# Side-chain replacements in a nanobody against a cupin domain

The target was a cupin domain-containing protein from Eubacteriales: MGVDLSYFFKAPQKRKEIVLRSYEKEVFQVENNRFIKYNLSNDLEDKAFLPQLFEILPSDVNENLLCYEHKGEEFVYVLEGVLTLIIDDEKKALYPGDSAHYDSGIKHNWANYTSKPVKLLTIHTPNIFKEE

The starting binder was a nanobody (VHH): QVQLVESGGGLVQPGGSLRLSCAASGIIISSNMVGWYRQAPGKQRELVARSFSDGSINYADSVKGRFTISRDNDKSTVYLQMNSLKPEDTAVYYCNIIKIDPDNGTITISWGQGTQVTVSS

Predicted structure:
């Protein structure tokens, strides 16, 4: 059942420290065996935005044709590798140090057509873990 | 503007060999990612081999040791040498190129029309 995964994804909420150490970050979700998502903040129930680290493993061209759209904004900053950013079916390469900031209501996705993992720092709004 | 034309397919007996060619026009292939895919009837198109711009190569497990991807940048041609062919290699084979525009980063994915490979006893 998904209850254990829910507790796994909520573990950071028990920590009140302002600092999260690199060895304390936990996998929030693995999607399509390619997207490994980590939360980068403690105490997410009280935060306005959601900072995350994404690792995107190399993938087949056919596997990344699904685009997402959802309410909010996304900011991405490329830490390692070459990201394929897909906005309304237009694809752009982003290199380490590049960033993008877009309305999440526009169709979007991320892909990695290279041979090496891509790492992104991301900011998402709204924060899905924030309690009202 | 980019066109890819595959050739070299055909009918072959198990254990035989074929060499597929993909002639690319409208593009310089040396800095791009190139690959071969295949699609058997009733199945999804699957990766066979990909040559990345950094020189690394990825093969599907089912073809490792039997197939070799290569390219001739001067002729703008991508090759797939297929040895020790098996009936399960029967499919339409497609050439694929992923281009990154060096000026603005736009990514274009191009496909050929495909060439039939049939392996039957």
């Amino acid at each position: 059942m998904g209850v254990d995964l829910s507790y796994f994804f909520k573990a950071p909420q028990k920590r009140k420290e302002i600092v999260l150490r690199s060895y304390e970050k936990e996998v929030f979700q693995v999607e399509n065996n390619r997207f490994i998502k980590y939360n980068l903040s403690n105490d997410l129930e009280d935060k306005a935005f959601l900072p995350q680290l994404f690792e995107i493993l190399p993938s087949d061209v056919n596997e990344n044709l699904l685009c997402y759209e959802h309410k909010g904004e996304e900011f991405v900053y490329v830490l390692e590798g070459v990201l394929t950013l897909i906005i309304d079916d237009e694809k752009k390469a982003l290199y380490p140090g590049d960033s993008a900031h877009y309305d999440s209501g526009i169709k979007h996705n991320w892909a990695n057509y290279t041979s090496k993992p891509v790492k992104l720092l991301t900011i998402h709004t709204p924060n899905i873990f924030k309690e009202e | 503007q980019v066109q890819l034309v595959e050739s070299g397919g055909g009918l072959v007996q198990p254990g035989g060999s074929l060499r597929l060619s993909c002639a690319a026009s409208g593009i310089i292939i040396s800095s791009n990612m190139v690959g071969w895919y295949r699609q058997a009837p009733g199945k999804q198109r699957e990766l066979v081999a990909r040559s990345f711009s950094d020189g690394s190569i990825n093969y599907a497990d089912s073809v490792k040791g039997r197939f070799t991807i290569s390219r001739d940048n001067d002729k703008s041609t991508v090759y797939l040498q297929m040895n020790s062919l098996k009936p399960e290699d029967t499919a339409v084979y497609y050439c694929n190129i992923i281009k990154i525009d060096p000026d603005n980063g736009t990514i274009t994915i191009s496909w050929g029309q495909g060439t039939q490979v049939t392996v039957s006893s």

Numbering runs sequentially along each chain and follows no antibody scheme. All structures, and all gains, losses and neutral effects, were computational estimates rather than measurements.

The target site combined strand residues, notably T84 and K91 to A93, with loops spanning S59 to N62 and Y113 to K116. The binder's CDR3 made backbone hydrogen bonds with the strand, its CDR2 met T114 and S115, and its framework residues Y37, R45 and W111 lay against D60 to N62. Each variant was built on the best design so far, called the baseline.

## D54E/I107Y

In the binder, D54 of CDR2 hydrogen-bonded to target S115, while I107 of CDR3 packed against T84 and K91 to A93, its backbone bonded to K91. Relative to the baseline, D54E/I107Y was predicted to make a far poorer binder. No reliable binding pose emerged. Tyrosine may have been too bulky beside the strand, though the longer glutamate could also have contributed.

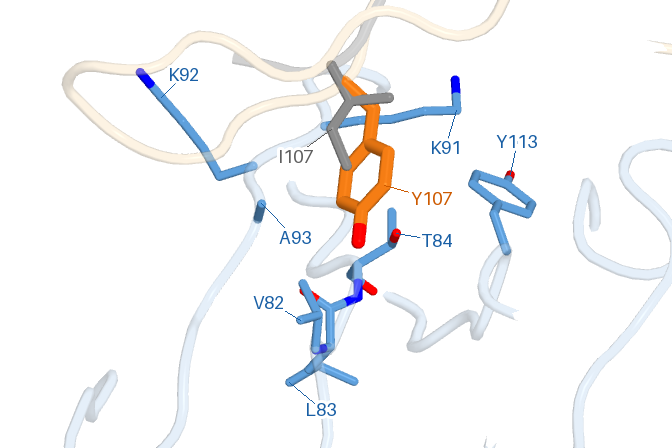
I107Y is overlaid on the baseline pose near target T84, K91 to A93 and Y113, with the old side chain gray, the new orange and the target blue. These views use one predicted model apiece and draw its polar contacts as dashes; only those that persist from model to model count as bonds in the text.

## I98L/G105R/T106Q

Within CDR3, I98 touched target V61 and Y113, G105 shared a backbone hydrogen bond with A93, and T106 hydrogen-bonded to K92. Carrying I98L/G105R/T106Q, the modelled complex appeared far less stable than the baseline. The binder could not be placed with confidence, so contacts offered no explanation.

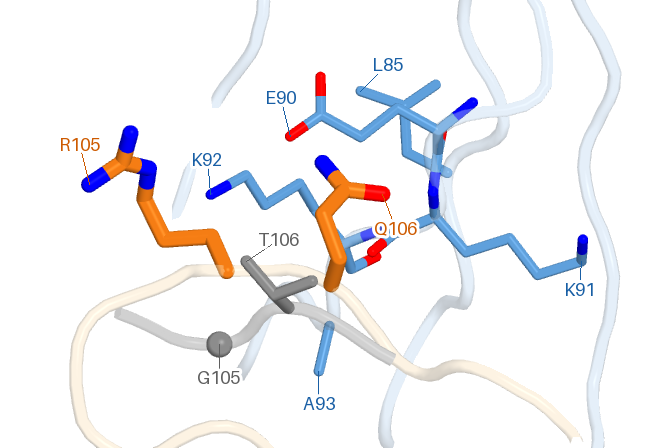
G105R/T106Q is superimposed on the baseline pose beside target E90 to A93.

## M33R/I107V

M33 in CDR1 only grazed target Y113 and T114, while binder I107 rested on the strand. The M33R/I107V variant gained predicted affinity and became the baseline.

R33 packed against Y113 and hydrogen-bonded to the backbones of S59 and Y113. V107 kept the strand contacts and added Y113. Binder R50 gained a bond to the S59 backbone, while binder S56 lost its bond to S115. Arginine's reach and multiple hydrogen-bond donors plausibly helped by bridging two loops, but neither replacement was tested alone.

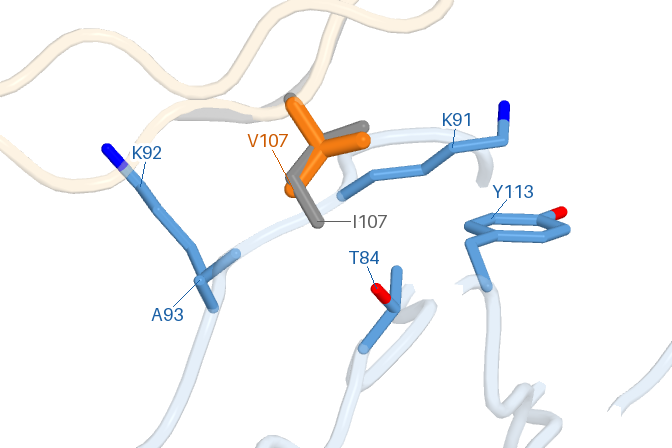
I107V is shown against target T84, K91 to A93 and Y113.

## I100F/V107T

Binder I100 and V107, both in CDR3, packed against target A93, with V107 also covering its strand neighbours. I100F/V107T made the nanobody a much poorer predicted binder than the baseline. Its placement was uncertain. Phenylalanine may have crowded A93, or threonine, though shaped like valine, may have put a hydroxyl where nonpolar packing was needed.

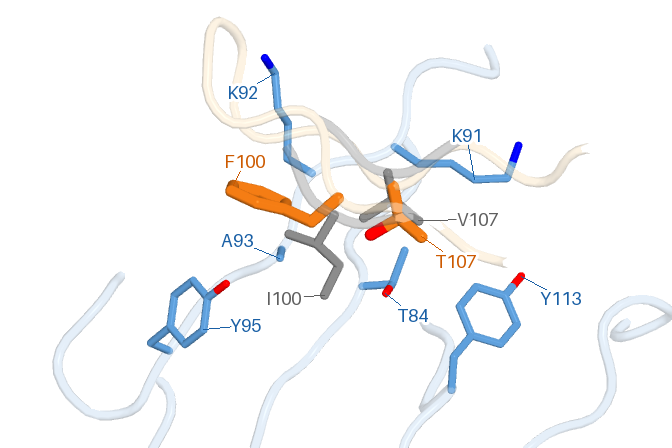
I100F/V107T is laid over the baseline pose near target T84, K91 to A93 and Y95.

## I100T/I109W

Binder I100 touched target A93, and I109, further along CDR3, contacted V61, K91 and Y113. With I100T/I109W, the computed complex appeared less stable than the baseline.

T100 merely brushed A93 and Y95, and W109 packed against E63 and Y113. Binder R33, Y37 and R50 gained polar contacts with E63, but R33 lost its S59 bond and Y113 packing, and Y37 its D60 bond. The new interactions apparently did not repay those lost.

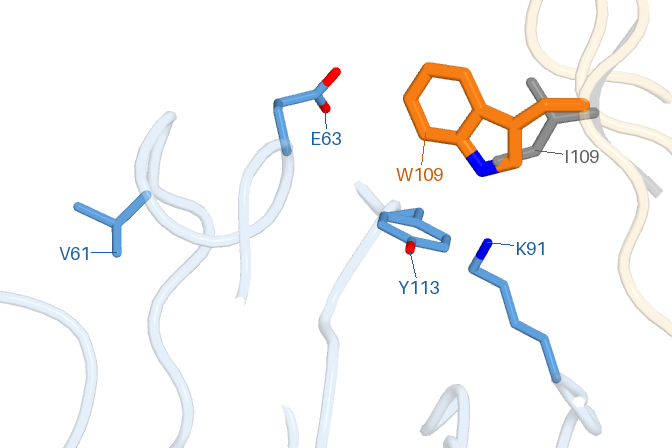
I109W is shown among target V61, E63, K91 and Y113.

## N96V/I98S/I100R

In CDR3, N96 lightly touched target V61, I98 lay against V61 and Y113, and I100 against A93. The N96V/I98S/I100R variant lost a great deal of predicted affinity. No dependable pose was found. Exchanging two isoleucines for polar side chains probably removed useful hydrophobic packing.

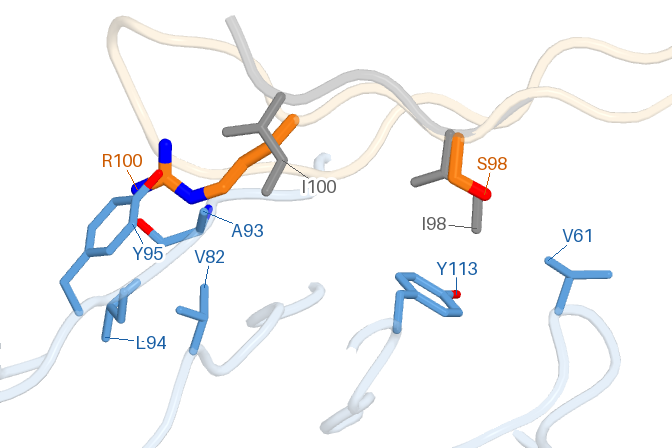
I98S/I100R is overlaid on the baseline pose near target V61, A93, Y95 and Y113.

## N104Y/I109R

N104 in CDR3 skimmed target K92, whereas binder I109 sat among V61, K91 and Y113. Relative to the baseline, N104Y/I109R was computed to give a far poorer binder. The binding geometry remained unresolved. Arginine would have brought positive charge to a largely nonpolar contact beside K91, although the tyrosine could share the blame.

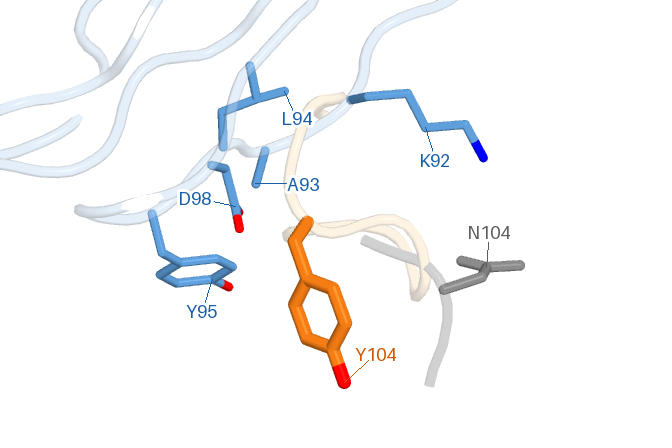
N104Y is superimposed on the baseline pose beside target K92 to Y95 and D98.

## D54W/I98L

Binder D54 hydrogen-bonded to target S115, and binder I98 spanned V61 and Y113. Carrying D54W/I98L, the modelled complex appeared much less stable than the baseline.

W54 scarcely reached S115, and L98 kept only Y113. Binder R33 and R50 lost their bonds to the S59 backbone, and R33 its Y113 packing. The spread of these losses suggested that the altered side chains shifted how the binder sat.

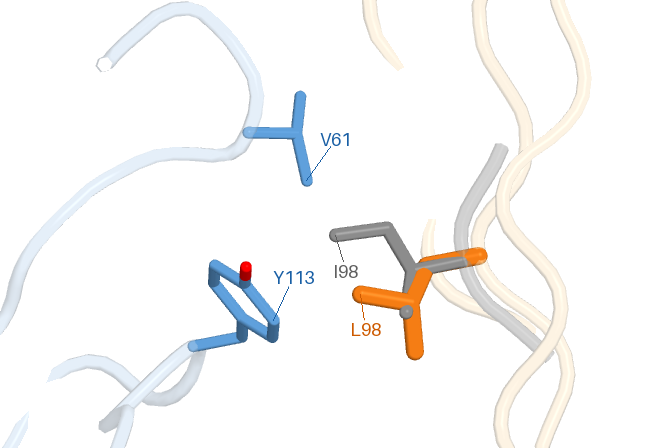
I98L is shown with target V61 and Y113.

## F52K/N104D

F52 in CDR2 covered target Y113 to S115, while binder N104 hardly touched K92. The F52K/N104D variant suffered a large loss of predicted affinity. It yielded no trustworthy pose. Losing the aromatic ring seemed the likelier cause, since a flexible, charged lysine offers no comparable flat surface.

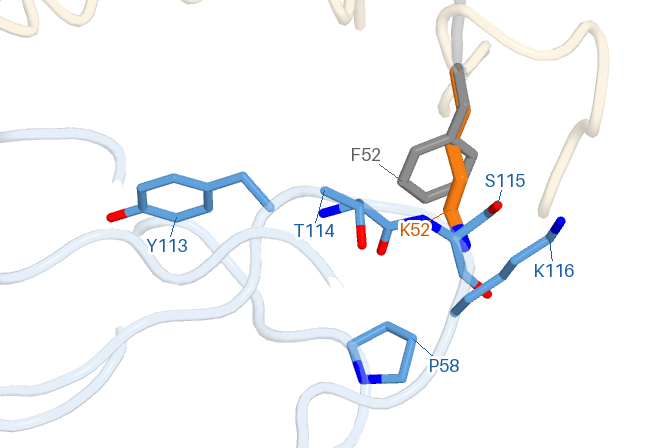
F52K is laid over the baseline pose near target P58 and Y113 to K116.

## G105D/V107E

Binder G105 and V107 made backbone hydrogen bonds with target A93 and K91 respectively, and the valine side chain packed along that strand. G105D/V107E made a far poorer predicted binder than the baseline. No pose was well supported. Burying glutamate's charge against the strand may have been costly, despite the nearby lysines.

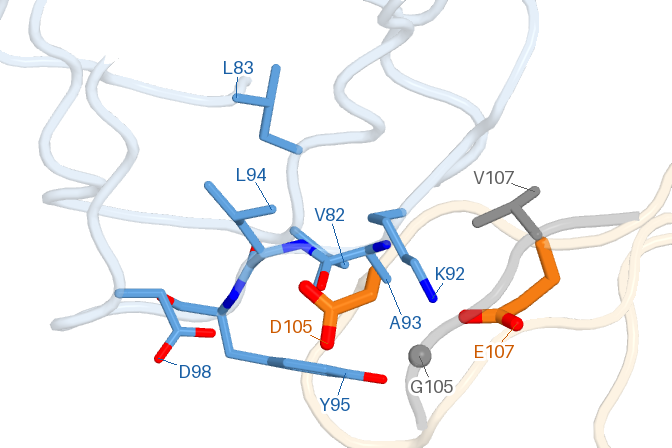
G105D/V107E is overlaid on the baseline pose near target V82, L83 and K92 to Y95.

## R33F/R50F/S56H

Binder R33 and R50 (CDR2) both bonded to the target's S59 backbone, R33 also engaged Y113, and binder S56 grazed S115. With R33F/R50F/S56H, the computed complex appeared far less stable than the baseline. Its arrangement was uncertain. Phenylalanine side chains cannot donate hydrogen bonds, so losing the arginine contacts was a plausible cause.

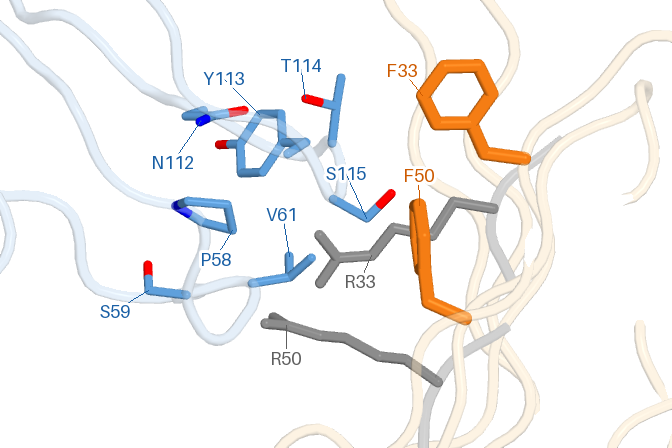
R33F/R50F is shown near target S59, V61 and Y113 to S115.

## R33F/F52T/V107E

Binder R33 bridged target S59 and Y113, F52 lay over Y113 to S115, and V107 rested on the strand. The R33F/F52T/V107E variant lost predicted affinity heavily. The binder found no convincing placement, perhaps because hydrogen bonding, aromatic contact and strand packing were disturbed together.

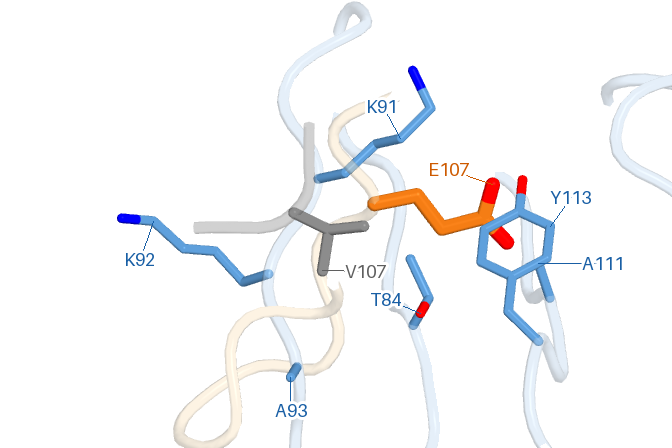
V107E is superimposed on the baseline pose among target T84, K91 to A93 and Y113.

## D54S/I100Q

Binder D54 bonded to target S115, and binder I100 touched A93. Relative to the baseline, D54S/I100Q was predicted to make a much poorer binder.

Q100 retained the A93 contact and added a hydrogen bond to Y95, while the shorter S54 only brushed S115. The lost aspartate bond may have mattered, but these modest changes did not explain the size of the drop.

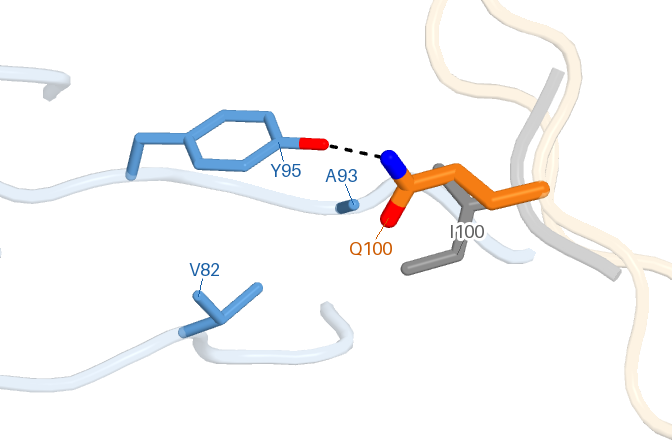
I100Q is shown beside target V82, A93 and Y95.

## I29V/S56V/I98V

I29 in CDR1 had no persistent target contact, binder S56 skimmed S115, and binder I98 touched V61 and Y113. Carrying I29V/S56V/I98V, the modelled complex appeared more stable, and this variant became the baseline.

V56 now packed against S115, while V29 still made no steady contact. V98 kept only Y113, and binder V107 lost its Y113 contact. Closer packing at position 56 was a plausible benefit, although the three replacements were not separated.

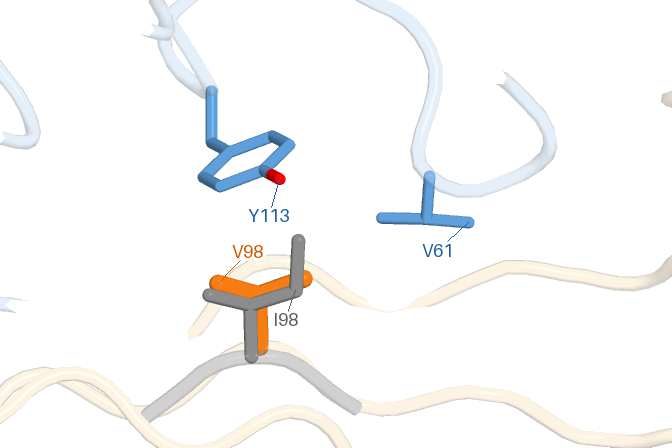
I98V is shown with target V61 and Y113.

## N104T/G105D

Binder N104 lightly touched target K92, and G105 paired with the A93 backbone. The N104T/G105D variant roughly kept its predicted affinity and was not carried forward.

T104 made no lasting contact, and D105 preserved the backbone bond. Binder I100 moved from A93 to V82, V107 regained Y113, and R33 and R50 lost the salt bridges they had made with target D60. Aspartate was presumably tolerated because position 105 bonded through its main chain, which pointed to glutamate as the problem in G105D/V107E.

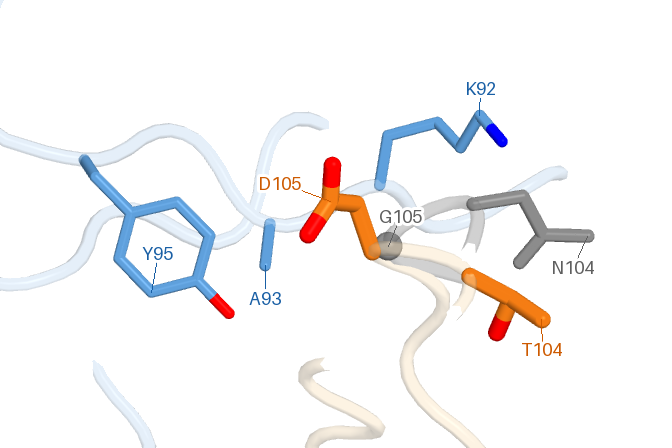
N104T/G105D is shown beside target K92, A93 and Y95.

## V34L/N58D/T106I

Neither V34 in CDR1 nor N58 in CDR2 steadily touched the target, while binder T106 hydrogen-bonded to K92. V34L/N58D/T106I gave a binder predicted to be about equivalent, leaving the baseline unchanged.

L34 and D58 also lacked steady contacts, I106 only grazed target E90 to K92, and binder R33 lost its bond to the Y113 backbone. The K92 hydrogen bond therefore seemed dispensable.

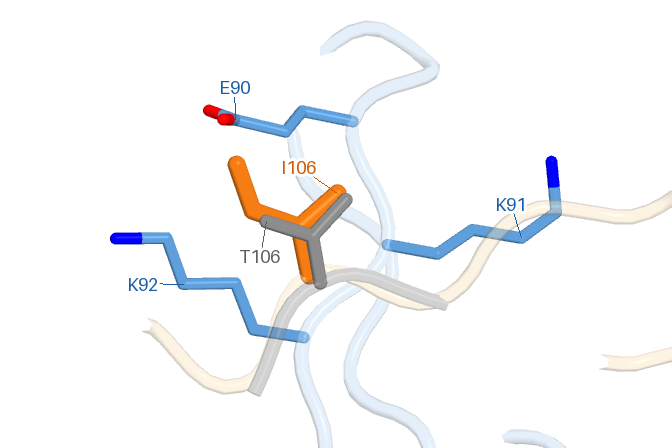
T106I is shown next to target E90, K91 and K92.

## R33D/F52I

Binder R33 bonded to the backbones of target S59 and Y113 and formed a salt bridge with D60, while binder F52 covered T114 and S115. With R33D/F52I, the computed complex appeared far less stable than the baseline.

D33 scarcely met Y113, and I52 retained only S115. Binder R50 lost its D60 salt bridge, though it and Y37 gained bonds to the target backbone. A short acid near D60 and a smaller surface at position 52 probably both contributed.

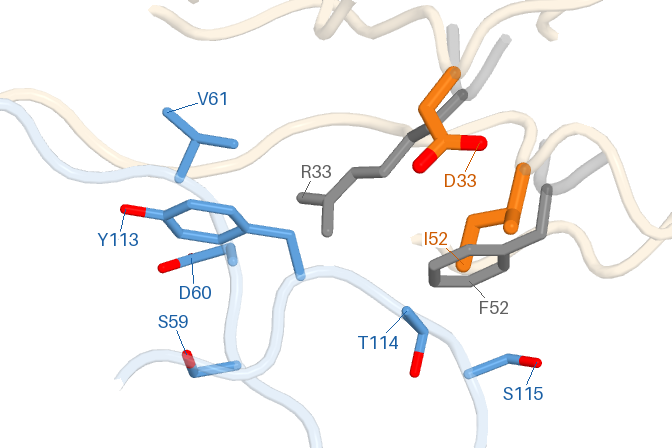
R33D/F52I is shown with target S59 to V61 and Y113 to S115.

## The design carrying I29V/M33R/S56V/I98V/I107V

The best design overall combined M33R/I107V with I29V/S56V/I98V. It was predicted to bind far better than the start, with a confidently modelled interface.

Its sequence was: QVQLVESGGGLVQPGGSLRLSCAASGIIVSSNRVGWYRQAPGKQRELVARSFSDGVINYADSVKGRFTISRDNDKSTVYLQMNSLKPEDTAVYYCNIVKIDPDNGTVTISWGQGTQVTVSS

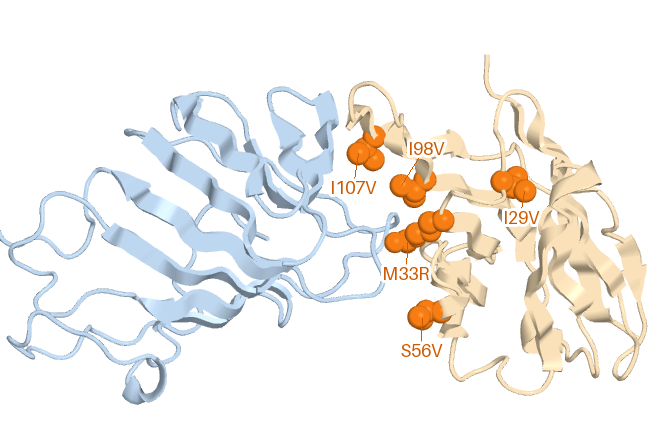
The whole complex is shown with the target pale blue, the binder pale orange and the I29V/M33R/S56V/I98V/I107V side chains as orange spheres.

## What the predictions favored

Replacements always came in groups, so preferences at single positions remained inferences. Along the target's K91 to A93 strand, the predictions favored backbone pairing through binder positions 105 and 107, with compact aliphatic side chains at 98, 100, 107 and 109 covering the strand, V61 and Y113. Positions 104 to 106 tolerated some variation.

At the target's S59 to N62 loop, they favored arginines at binder positions 33 and 50, complementing acidic D60 and nearby backbone groups, alongside the unvaried framework residues Y37, R45 and W111. Around target S115, they favored aromatic F52, the short hydrogen-bond acceptor D54 and small, nonpolar V56.

The changes to avoid, by these predictions, were aromatic or polar side chains at binder positions 100, 107 and 109, leucine or serine at 98, phenylalanine or aspartate at 33, and the loss of F52 or D54.